The target was UPF0235 protein GH150_05605.

Target sequence: MRVKVRVQPKAAREEVMEQLDGTLKVKTTAPPVKGAANRACIELLAKHFGVKRSNVRIIAGHTSRDKIVEVIGTNQV

Starting nanobody binder, numbered sequentially along the chain: QVQLVETGGGSVQAGDSLTLSCAASERTESFWTIGWYRQVPGKEREPVAALFNLHGSTNYADSVEGRFTISRDNAKNTMYLRMSSLKPEDTAVYYCAAIDQNSDTLPYKYWGQGTQVTVSS

All structures and outcomes described here were computed predictions, and none was tested experimentally.

Trial 1 made the mutation W32L in the binder's CDR1. The starting design could not be placed reliably on the target, so the contacts of W32 were unknown. The mutation tended to worsen predicted binding and was dropped. The variant also lacked a reliable pose, leaving the loss unexplained.

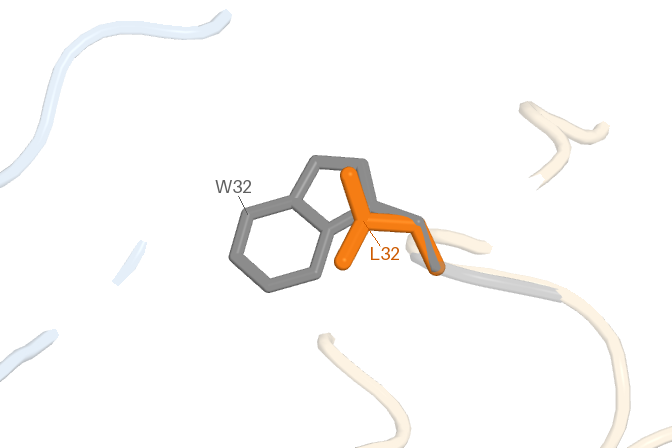
W32L, with the old side chain gray and the new one orange; target residues, otherwise blue, were too distant to draw. Throughout, dashed lines are the polar contacts of just the one model drawn; only those that persist from model to model count as bonds in the text.

Trial 2 introduced K109R in CDR3, where the contacts of the lysine were likewise unknown. The mutation was predicted to be beneficial, and the variant became the running best. The binder now had a defined pose, in which R109 hydrogen-bonded to the backbone of target loop residue D21. Arginine's longer reach and additional hydrogen-bond donors may have helped anchor it there.

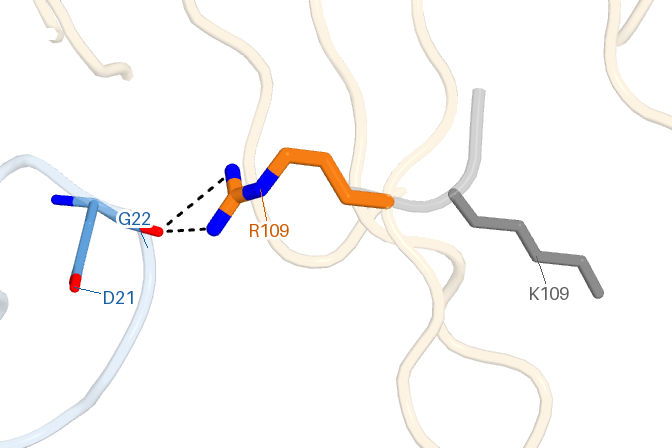
K109R beside target D21 and G22.

Trial 3 combined W32T, L54D, H55D and P107I. W32 had rested against target M1, V3, L24 and F49 and hydrogen-bonded to the G22 backbone. In CDR2, L54 had contacted target helix residues H48 and F49, while H55 grazed target E18 and H48. P107 in CDR3 had lain on target R2, V3, K4 and I68. Predicted binding moved sharply downward, and the set was discarded. No reliable pose remained. Replacing two hydrophobic side chains with small polar ones, and adding acids near target E18, may both have contributed.

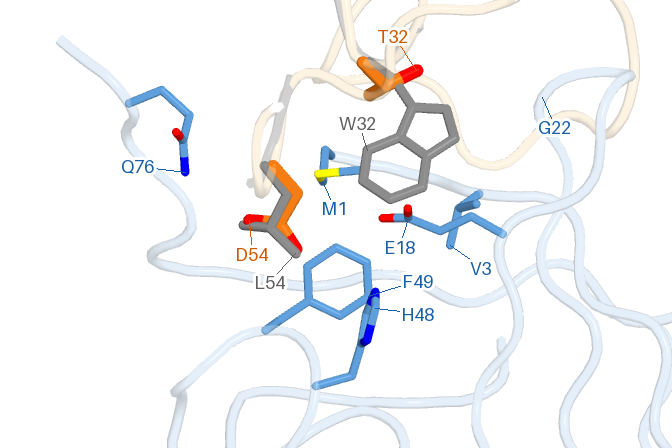
W32T and L54D laid onto the earlier pose, near target M1, V3, E18, G22, H48 and F49.

Trial 4 made L54Y, S57R and N59V in CDR2 and Y108E in CDR3. L54 had contacted target H48 and F49, and S57 had hydrogen-bonded to target E18. N59 had bonded to the backbone of that glutamate and touched target L20, while Y108 had no stable contact. With these mutations, the modelled binder appeared to outbind the running best by a wide margin, and all four were kept.

Y54 retained the helix contacts and added hydrogen bonds to target E18 and H48. R57 formed a salt bridge with target E18, V59 lay against target E18 and L20, and E108 made no lasting contact. Better polar pairing around target E18 probably outweighed the lost contacts of A50 with target L20 and P107 with target K4, although no single mutation could be credited.

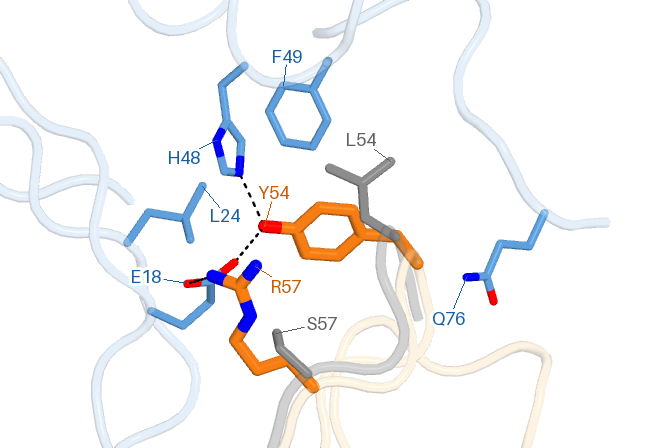
L54Y and S57R with target E18, L24, H48 and F49.

Trial 5 paired D104T and L106I in CDR3, where D104 had brushed target R2 and L106 had rested on target I68. Built from the running best, the variant was predicted to bind neither more strongly nor more weakly and was not kept. I106 preserved the leucine's contact, as suits a conservative exchange, and T104 had no stable partner. A50 regained target L20 while P107 lost target V3 and I68, changes that may have cancelled out.

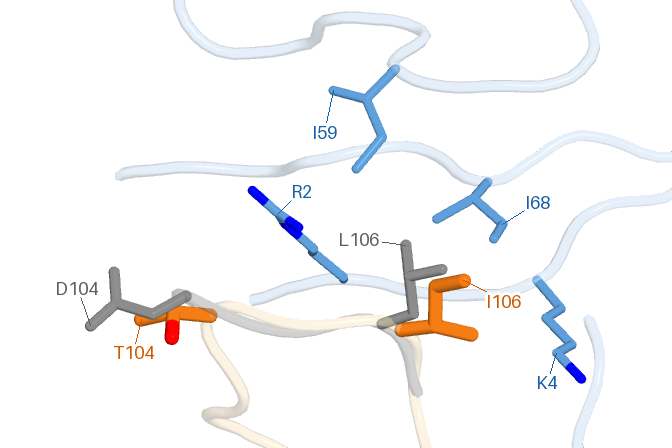
L106I and D104T with target R2, K4, I59 and I68.

Trial 6 tested H55N in CDR2, where the histidine had both leaned on and hydrogen-bonded to target E18. The prediction was that this was probably a better binder, and it became the running best. N55 kept only the hydrogen bond. A smaller donor may have fitted more easily beside Y54 and R57, but the contacts alone did not explain the gain.

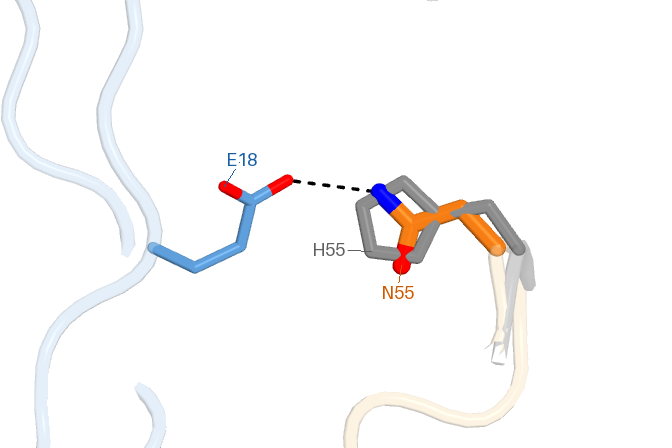
H55N beside target E18.

Trial 7 made Q101K in CDR3, at a residue that had only grazed target M1. The mutation tended to leave predicted binding unchanged and was not retained. K101 made marginal contact with target M1 and R2, probably too little to matter.

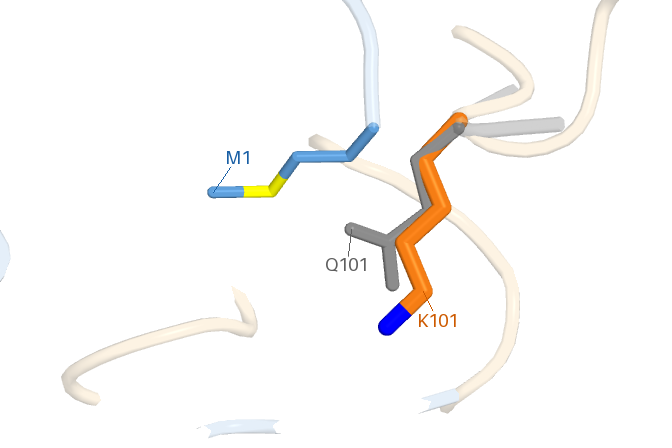
Q101K beside target M1.

Trial 8 combined T33V in CDR1, V59N in CDR2, and S103F and P107D in CDR3. T33 had touched target G22, and V59 target E18 and L20. S103 had shared a backbone hydrogen bond with target R2, and P107 had lain on target R2 and I68. For predicted binding, the set was detrimental, and it was dropped.

V33 still touched target G22, while N59 bonded to the target E18 backbone and contacted Q19 and L20. F103 covered target R2, V3 and I68, and Q101 gained a bond between its backbone and that of target R2. However, D107 had no stable contact and I99 lost target G22. Placing a charge where proline had met a partly hydrophobic surface was one possible cause among several.

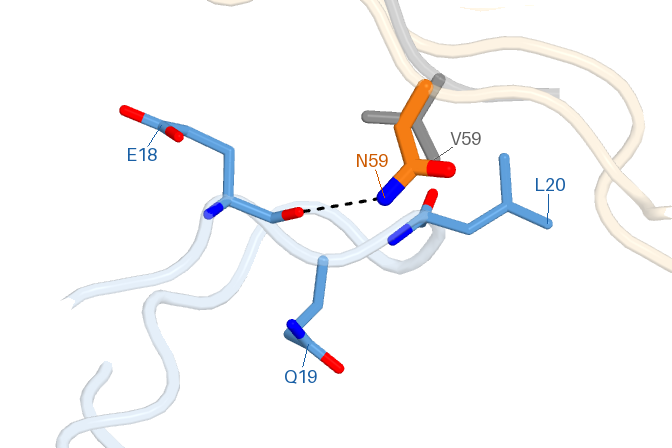
V59N with target E18, Q19 and L20.

Trial 9 made R57S, V59N, Q101R and T105S. R57 had formed the salt bridge with target E18, and V59 had contacted target E18 and L20. In CDR3, Q101 and T105 had brushed target M1 and R2, respectively. The direction of predicted binding was downward, so the running best stood. S57 scarcely reached target E18, while N59 bonded to its backbone and still touched target L20. R101 rested on target M1, and S105 remained peripheral. Loss of the salt bridge was a plausible cause but was not isolated.

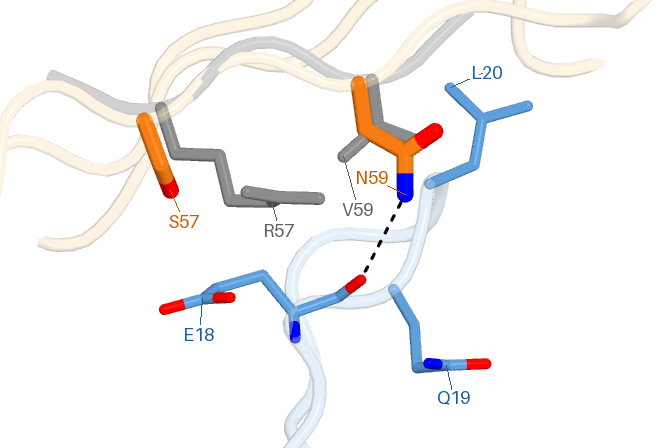
V59N and R57S with target E18, Q19 and L20.

Trial 10 tested D104T alone, replacing an aspartate in slight contact with target R2. With T104 in place, the modelled binder appeared to match the running best, which was retained. The threonine made the same slight contact, suggesting that the charge contributed little in this design.

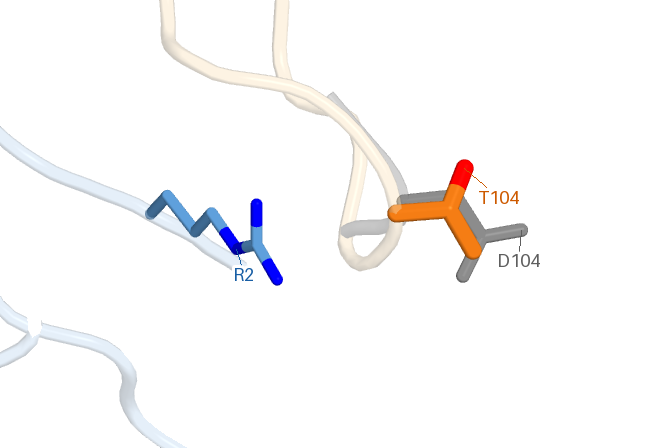
D104T beside target R2.

Trial 11 paired A50V in CDR2 with Q101L. A50 had touched target L20, and Q101 had grazed target M1. The variant was predicted to be the stronger binder and replaced the running best. V50 stayed on target L20, while L101 lay along target strand residues R2, V3 and K4 and made a backbone hydrogen bond with R2.

Other contacts shifted as well. W32 exchanged target M1 and F49 for K4, Y54 gained target M1 and L24, and L106 left target I68. Leucine probably suited the valine and the aliphatic stems of the two basic residues on that strand, though its effect could not be separated from that of V50.

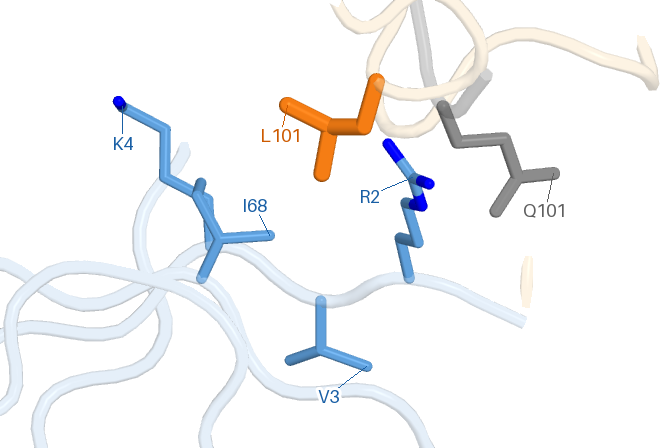
Q101L with target R2, V3, K4 and I68, the old binder laid onto the new pose.

Trial 12 combined R57S, V59N, L101K and N102D. R57 had paired with target E18, and V59 had contacted target E18, Q19 and L20. In CDR3, L101 had lain along target R2 to K4, and N102 had brushed target R2. The prediction pointed to a far worse binder, and the set was discarded.

S57 and N59 each hydrogen-bonded to target E18, but the salt bridge and the valine's packing were gone. K101 lay on target M1, which D102 only grazed. W32 moved back from target K4 to M1 and F49, and F52 lost target T23. Weakening two parts of the interface at once probably outweighed a new bond from framework Y37 to the target D21 backbone.

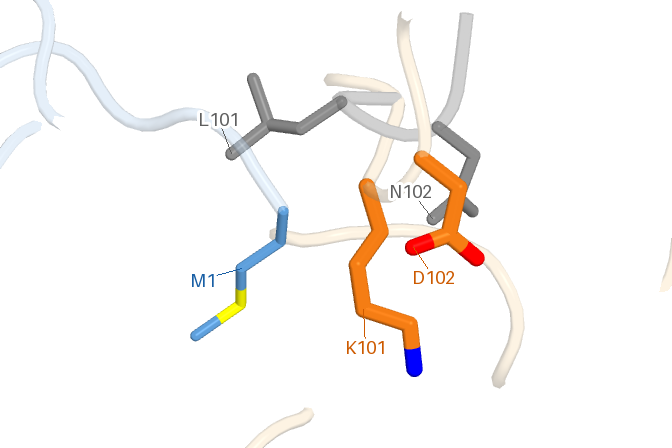
L101K and N102D near target M1, the old binder laid onto the new pose.

Trial 13 made W32V. The tryptophan had covered target V3, K4 and L24 and hydrogen-bonded to the G22 backbone. The mutation tended to weaken computed binding and was dropped. V32 reached only target V3, presumably because valine could neither span the two strands nor donate a side-chain hydrogen bond. The earlier result with leucine was consistent with this.

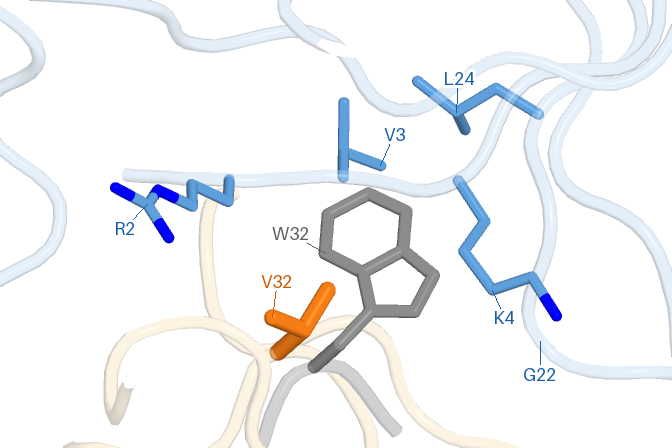
W32V with target R2, V3, K4, G22 and L24.

Trial 14 tested F52S in CDR2. The phenylalanine had lain across target E18, Q19, G22, T23 and L24, on the strands flanking the L20–D21 loop. The mutation was predicted to be highly detrimental and was not kept. The binder could no longer be placed reliably, suggesting that the ring was a central anchor that a small polar residue could not replace.

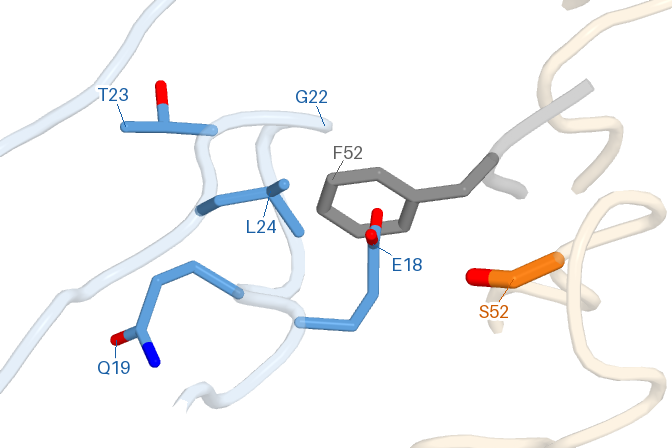
F52S with target E18, Q19, G22, T23 and L24.

Trial 15 made Y54T. The tyrosine had contacted target M1, L24, H48 and F49 and hydrogen-bonded to E18 and H48. Predicted binding went steeply downward, and the running best stood. T54 only grazed target M1 and F49. W32 and L101 shifted toward target M1, L101 lost its bond with target R2, and F52 lost target T23. Threonine was probably too short to bridge the target's strands and helix.

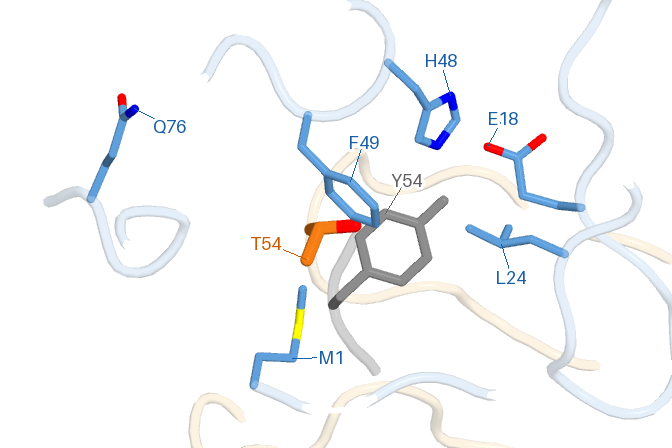
Y54T with target M1, E18, L24, H48 and F49.

Trial 16 paired Y54F with L101Y. Y54 had made the contacts just described, and L101 had lain along target R2, V3 and K4. With both mutations, the modelled binder appeared to fall far short of the running best, and neither was kept. F54 touched only target H48 and F49, without hydrogen bonds. Y101 bonded to the backbone of target R2 and contacted R2 and V3, but not K4. W32 again moved toward target M1 and F49, and T33 and F52 lost target G22 and T23, respectively. The missing hydroxyl at position 54, the extra bulk at 101, or both may have been responsible.

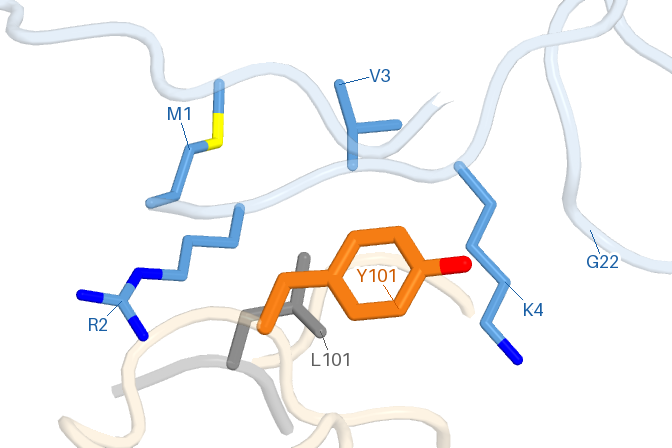
L101Y with target M1, R2, V3, K4 and G22, the old binder laid onto the new pose.

Trial 17 combined L101F and N102D. L101 had contacted target R2 to K4, with a backbone hydrogen bond to R2, which N102 had only brushed. By prediction, this was probably a worse binder, and it was dropped. F101 covered the same residues without the hydrogen bond, and D102 had no stable contact. The contacts of W32, T33 and F52 changed as in trial 16, suggesting that an aromatic ring at 101 displaced the binder, although N102D could also have contributed.

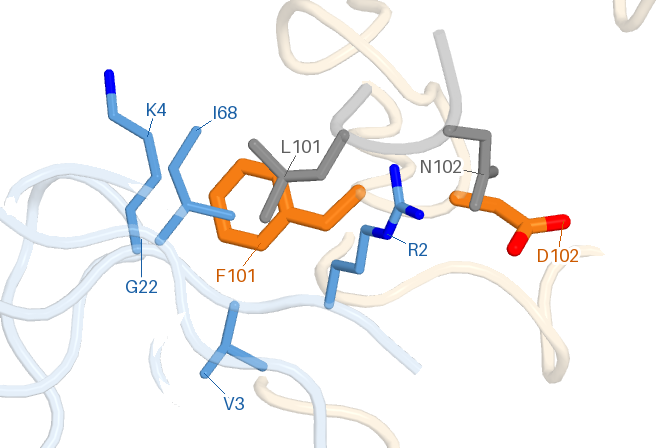
L101F and N102D with target R2, V3, K4, G22 and I68.

The overall best design came from trial 11 and carried A50V, L54Y, H55N, S57R, N59V, Q101L, Y108E and K109R. It had a confidently modelled interface and was predicted to bind far better than the starting design.

Final sequence: QVQLVETGGGSVQAGDSLTLSCAASERTESFWTIGWYRQVPGKEREPVAVLFNYNGRTVYADSVEGRFTISRDNAKNTMYLRMSSLKPEDTAVYYCAAIDLNSDTLPERYWGQGTQVTVSS

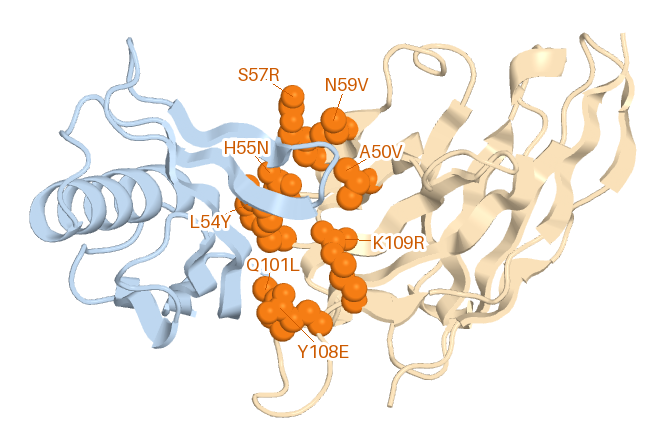
The final complex, with the target pale blue, the binder pale orange and the side chains that differ from the start as orange spheres.

The predictions favored an aromatic core on the binder, and single mutations supported each of its members. W32 spanned target V3, K4 and L24, F52 covered the strands flanking the target's L20–D21 loop, and Y54 reached the target helix while bonding to E18 and H48. They also favored a small hydrogen-bond donor, N55, at target E18, and an arginine, R109, at the target D21 backbone.

Evidence from combined mutations favored a positive charge at binder position 57 opposite target E18, valines at 50 and 59 against target L20, and leucine at 101 along target R2 to K4. Binder D104 and E108 formed salt bridges with target R2 and K4, respectively, in the final model, but their value was uncertain: D104T had been neutral earlier, and Y108E was never tested alone. The predictions argued most clearly against shrinking binder W32, F52 or Y54. They also disfavored combinations that restored S57 or N59, or that replaced L101 with a charged or aromatic side chain.